The target is shikimate kinase from an unclassified bacterium.

Target sequence: MNYYLIGMMGSGKTTIGNLLSKELDHNFFDIDQIIEKNYKTTISNFFEIYGEKKFRDSESSMLKKLNGGIISCGGGIILNNDNISFMKDNGICILLKASTKTLKSRLNGNNSRPLLKQYKDKTKIDKIWKERREKYLYAADYKFNTDQKTPVQIASKIIETIFL

Starting binder sequence: MTEELVKKARERFKEVREAKNNEELIKAQVRLIITAKKLGNQEFDKLSDELWRVKRKILRTEGEEQKKLKKKQKEVVKEMFKVLERILAES

Predicted structure:
């Protein structure tokens, strides 16, 4: 039984996924981190060296290999309809939502590394959301707004709503 | 089925009995089910698969049919805990 966390970068997927794993004593996987570890590079450098097609193929391949846990998916996982179908057949999809304002604030908020080139221009966050929102909403079995809520509050709500 | 896993499952079952509120009860029940699946018991695993099927049907339904499925979900969970209690008593 898989629990897929989907949403825009900065929506809290990894933080909330780790909290769920700790609270439930359940496996946690982060697809992007696994790809970075396997190729010994950042996602940004992966795109430059190998191209987007290679990344999307690696992403889909890793999605299909992971079983029995809480799975943090990259922001673009839903761009491939086969990935959406796979997730709906093999688990529950959990959309973590955040307003553009919240996402911009989280991306500005400290010494965070540049996470992806697509977020370097903060005005592009609105464009990326508009392009992807229908696919996120279609894929999602459950939706949780993360604005003005702590990761602990969100994790508790997820557990109460869907794990039993 | 290891002695360590059985001991952990007993600890999780105690957490369910001692839960003080609904949030703690849900967390304890989920932890217990996750631990119990590691025991490899065939009867429990069949009920776990049934629970999964019922939960997926609930997502696709509404109204009175959904209410019936939620009742079925509770019945499956109750049976899962009965089977697990028997397994732990036998080990």

All structures and binding effects described here came from calculation rather than experiment.

The first variant was F13I/R56K. Binder F13 had no lasting contact with the target, while R56 hydrogen-bonded to the backbone of target K88. The pair made for a better predicted binder. I13 stayed out of contact, but K56 kept the bond, added one to the backbone of target G91 and formed a salt bridge with target D141. That may explain the gain, although neither swap was tried alone. This variant became the template, the running best on which further swaps were made.

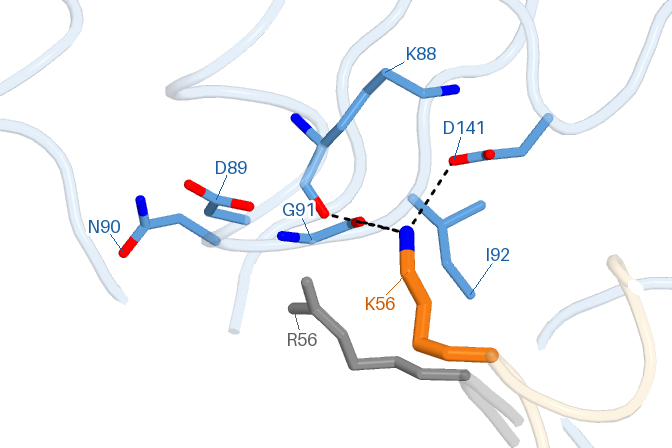
R56K near target K88, G91 and D141, with the old side chain gray, the new one orange and target residues blue. In every panel, a dashed line is a polar contact in that particular model; the description keeps to bonds found in a majority of the models.

R12W/I34P replaced a salt bridge to target D25 and an isoleucine resting on target L24 and H26. The modelled interaction was greatly weakened. W12 only grazed D25, and P34 lost L24. Tryptophan carries no charge, and proline probably strained the second helix. Both swaps were dropped.

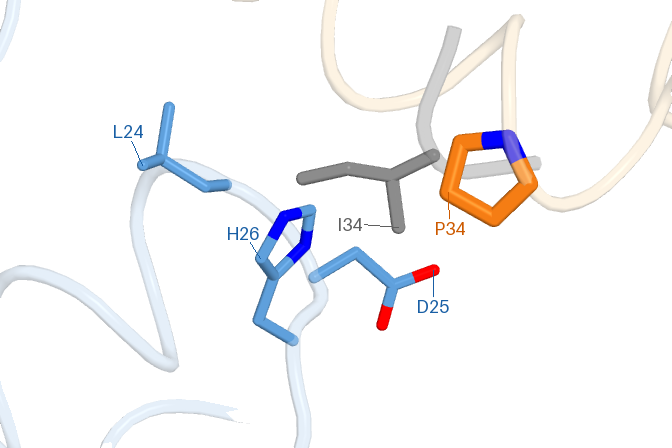
I34P beside target L24, D25 and H26.

In W52D/L59I/Q73H, the old tryptophan had covered target M1, Y3, G91 and I92, the leucine had met target D141 and Y142, and the glutamine had bonded to the backbone of target L164. Taken together, the swaps appeared to favor predicted binding. D52 retained only M1, but I59 reached I92, and H73 both bonded to and packed against L164. Binder K55 and V77 also met L164, while K56 lost its salt bridge and bonded to the backbone of target D89. Closer packing around L164 may have outweighed the losses. This became the template.

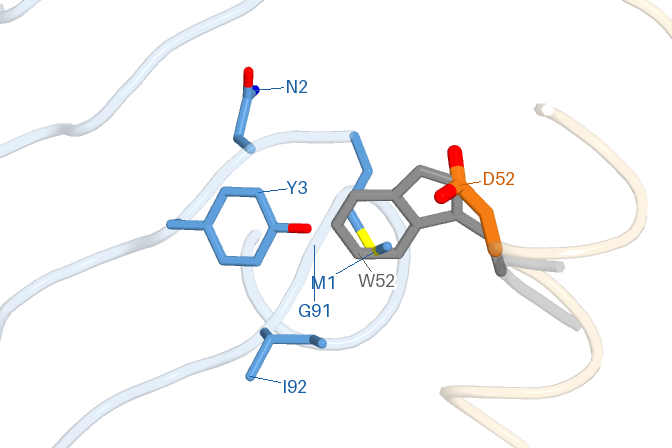
W52D with target M1, Y3, G91 and I92.

K8E/K56M altered two lysines, one paired with target D25, the other bonded to the backbone of target D89 and lying against target G91. The result was a worse predicted binder. E8 had no stable contact, and binder R12 also lost D25. M56 packed on target M1 and G91 but could not donate lysine's hydrogen bond. These polar losses probably mattered, and the template stood.

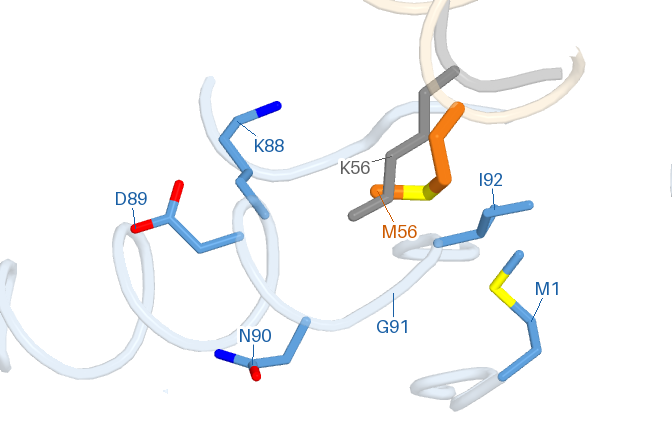
K56M near target M1, D89 and G91.

R12E/E23N/I26L changed binder residues that had paired with target D25, bonded to target S156, and packed on target I159, E160 and L164, respectively. The computed interaction was much weaker. L26 kept its partners, but N23 scarcely reached S156, and E12 set a negative charge beside D25, a likely source of repulsion. The variant was discarded.

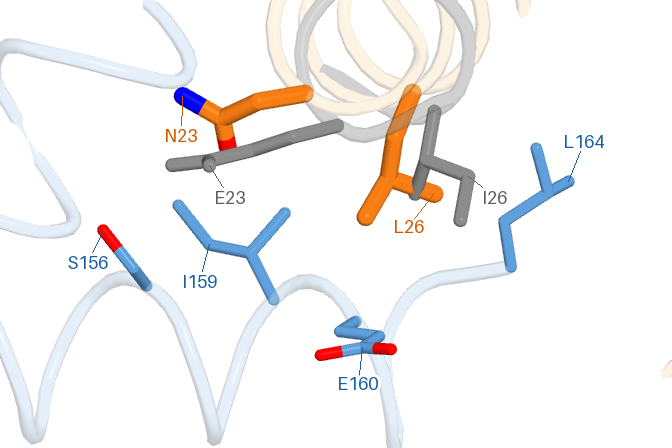
I26L and E23N facing target S156, I159, E160 and L164.

R12K/I26L/I59T involved the same arginine at target D25 and isoleucine at target I159, E160 and L164, plus an isoleucine against target I92, D141 and Y142. As a set, the swaps appeared to disfavor predicted binding. K12 only brushed D25, suggesting that charge without arginine's reach was insufficient. L26 lost I159, and the smaller, polar T59 lost I92. None was kept.

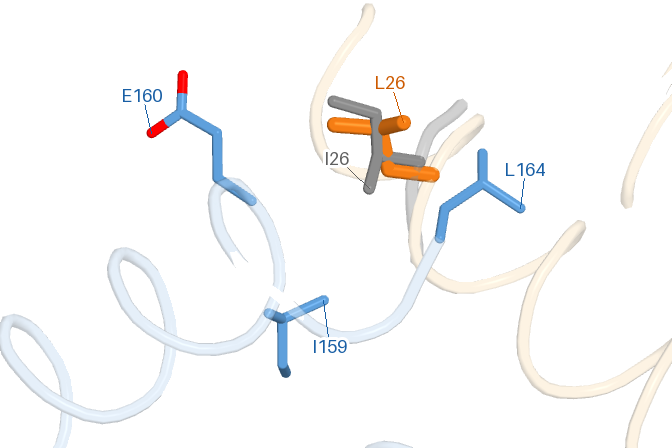
I26L with target I159, E160 and L164.

I26L/I34M exchanged the isoleucines lying on target I159, E160 and L164 and on target L24 and H26. It made for a poorer binder in the prediction. L26 again lost I159, and M34 lost L24. The replacements were still hydrophobic, so shape was the likelier issue. The template was retained.

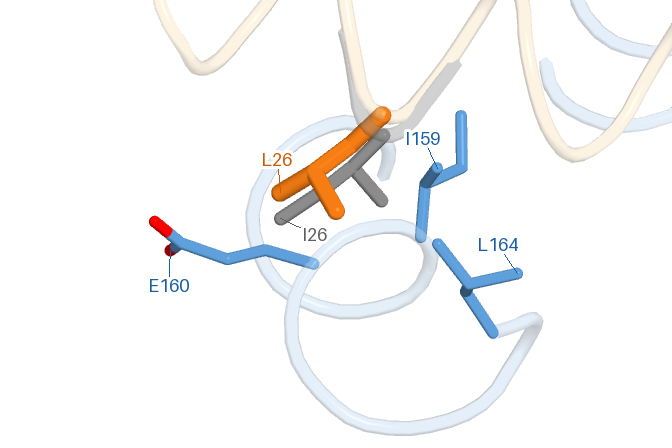
I26L alongside target I159, E160 and L164.

In I33L/L84I, the old isoleucine had just grazed target L164, and the leucine had no persistent target contact. The predicted interaction was strengthened. The new residues were equally peripheral, and binder V77 lost L164, so the contacts did not explain the gain. This variant became the template.

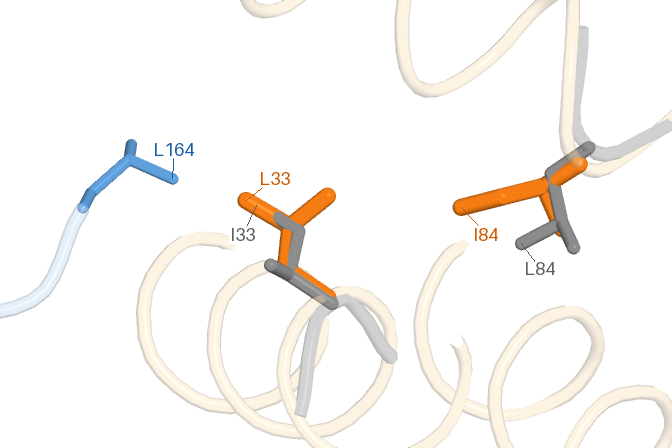
I33L and L84I, shown with target L164.

K27N/L51K replaced a lysine that paired with target E23 and lay on target I159, and a leucine at the edge of target L164. Together they appeared to disfavor modelled binding strongly. N27 offered E23 only a neutral hydrogen bond, and K51 put a charge near hydrophobic target F163 and L164. Binder K55 lost its bonds to target Y3 and the F163 backbone. Any of these could have contributed, and the template stayed.

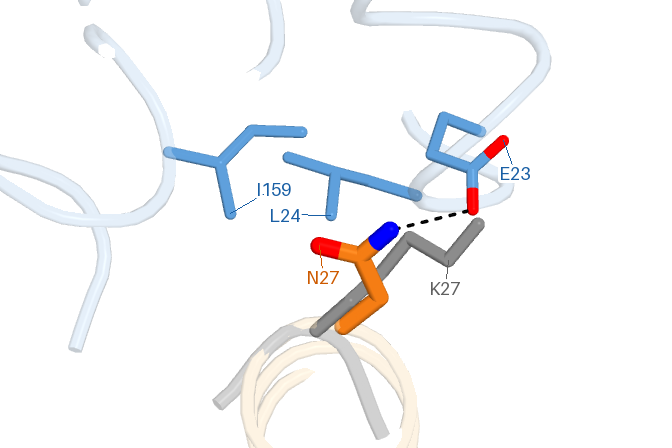
K27N near target E23, L24 and I159.

Before R31K/H73Y, the arginine had bonded to the backbone of target E23 and packed on target L24, while the histidine had bonded to and packed on target L164. The swaps gave a far worse predicted binder. Both new residues kept the packing but lost the hydrogen bonds, which probably required the original donors' geometry. Neither was carried forward.

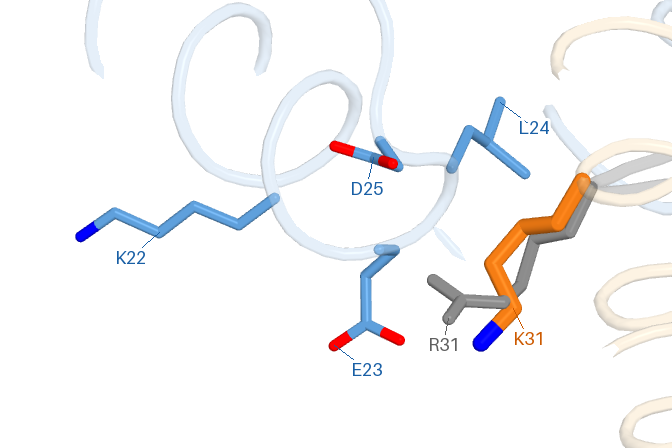
R31K beside target E23 and L24.

K8E/L51I changed the lysine paired with target D25 and the leucine skimming target L164. The computed interaction was sharply weakened. Neither new residue held a contact. Binder R12 lost D25 too, and although binder K38 picked it up, charge reversal beside this aspartate plausibly unsettled the interface. The template was unchanged.

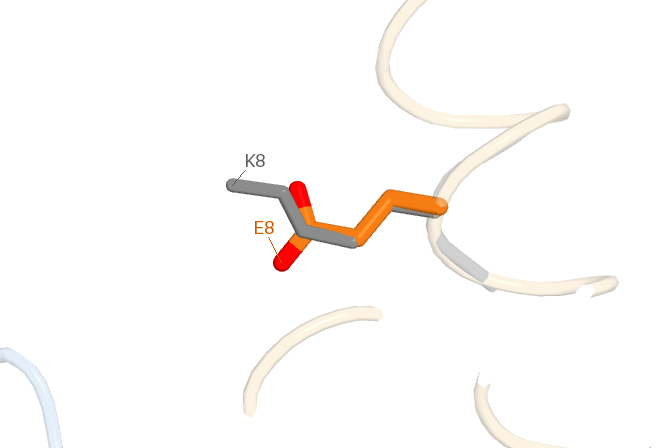
K8E, with the old binder laid onto the new pose and no target residue close enough to draw.

K8E/L33M/K38P removed the same salt bridge to target D25, along with faint contacts from L33 to target L164 and from K38 to D25. The combination appeared strongly unfavorable for predicted binding. E8 sat near the like-charged D25, M33 remained marginal, and P38 made no lasting contact. Repulsion and a proline within a helix were both plausible causes. The swaps were dropped.

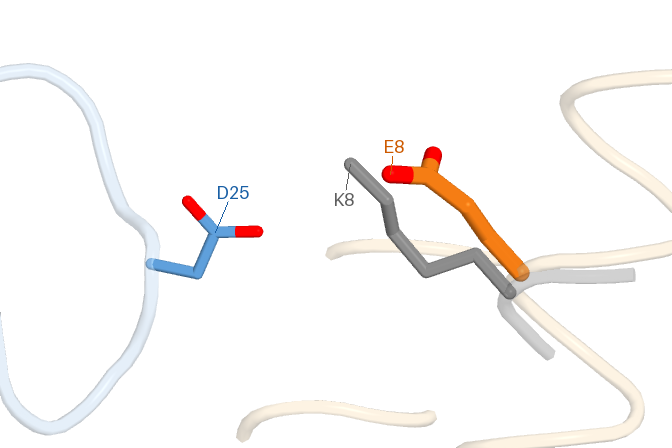
K8E near target D25.

K8Y/Q29L/I34A replaced the lysine at target D25, a glutamine grazing target L164, and the isoleucine on target L24 and H26. It made for a much poorer modelled binder. L29 packed on L164, but both Y8 and binder R12 lacked the salt bridge to D25, and A34 was probably too small to cover L24 and H26. The template stood.

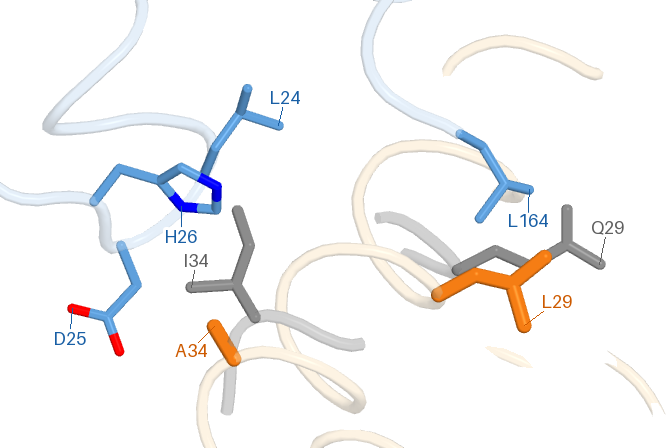
I34A and Q29L with target L24, D25, H26 and L164.

In K27R/D52V, the lysine had engaged target E23 and I159, and the aspartate had touched target M1. The predicted interaction was greatly weakened. R27 kept the salt bridge but left I159, while V52 still met M1. Binder K55 lost its bonds to target Y3 and F163, and K56 traded target D89 for G91 and D141, suggesting that the third helix sat differently. This variant was set aside.

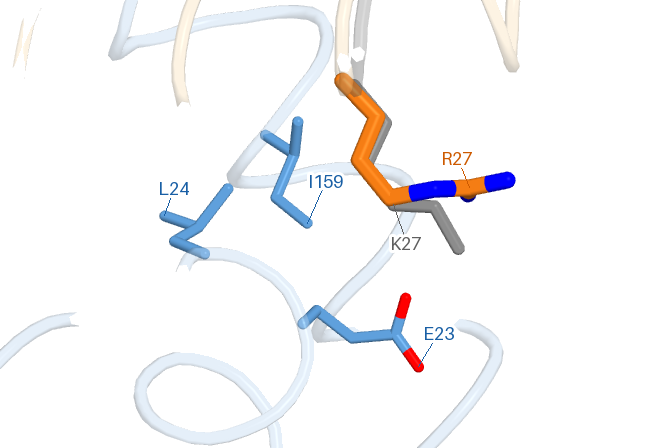
K27R facing target E23, L24 and I159.

I26V/L51F changed the isoleucine on target I159, E160 and L164 and the leucine bordering L164. Taken together, the swaps appeared roughly neutral for predicted binding. V26 lost E160 but held I159 and L164, and F51 packed on L164, possibly offsetting that loss and the loss of binder K55's bonds to target Y3 and F163. The template was kept.

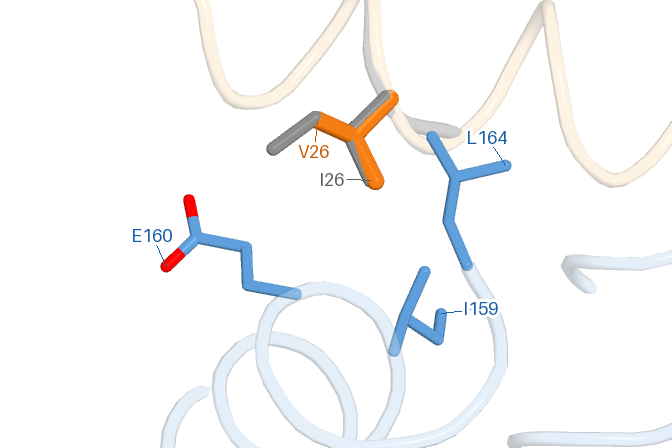
I26V against target I159, E160 and L164.

E23D/L33F replaced a binder glutamate, bonded to target S156 despite the nearby charge of target E160, and the leucine grazing target L164. It made for a worse predicted binder. F33 packed on L164, but D23 hardly touched S156, probably because it was too short. Neither swap was retained.

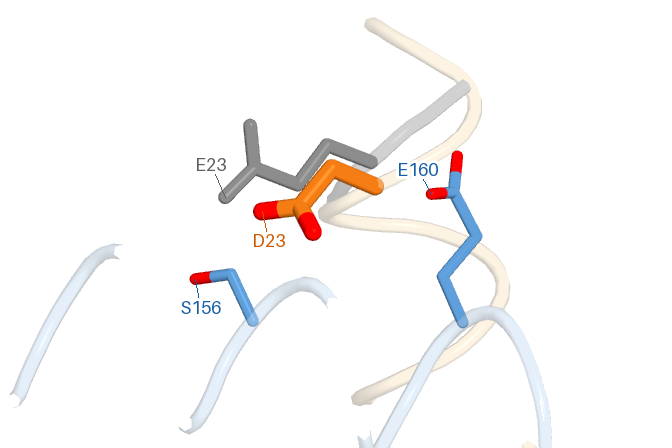
Binder E23D near target S156 and E160.

R12L/K38L exchanged an arginine paired with target D25 and a lysine that only brushed it. The modelled interaction was weakened. Neither leucine held a target contact, and the missing salt bridge was the likeliest reason. The template stayed.

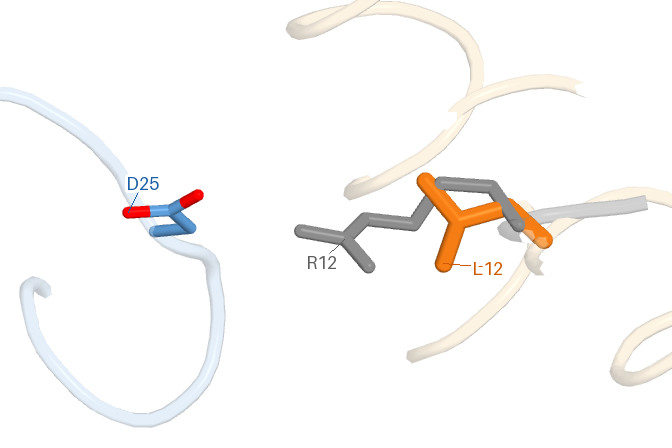
R12L near target D25.

The best design was therefore the template carrying F13I/I33L/W52D/R56K/L59I/Q73H/L84I. It was predicted to bind far better than the start, through a confidently modelled interface.

Final binder sequence: MTEELVKKARERIKEVREAKNNEELIKAQVRLLITAKKLGNQEFDKLSDELDRVKKKIIRTEGEEQKKLKKKHKEVVKEMFKVIERILAES

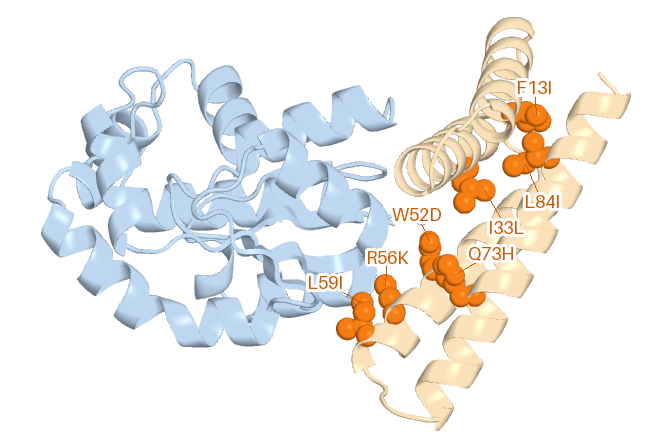
The final complex, with the target pale blue, the binder pale orange and the side chains that differ from the start as orange spheres.

Although the swaps always came in groups, the predictions favored a consistent pattern. Target D25 was best served by binder K8 and R12, since every variant altering either fared worse. The hydrophobic surface of target L24, I159, F163 and L164 suited branched side chains at binder I26, V30 and I34, with valine tolerated at 26 alongside L51F. Binder I59 extended the packing to target I92 and Y142.

Around that surface, the predictions favored polar side chains of particular reach: binder E23 for target S156, binder K27 and R31 for target E23, binder K55 for target Y3 and the backbone of I162 and F163, binder K56 for the target D89 backbone, and binder H73 for target L164. A large aromatic at binder position 52 was dispensable. The predictions argued against acidic or uncharged replacements facing target D25, prolines in the second helix, leucine at binder position 26, and similar-looking substitutes that gave up a hydrogen bond.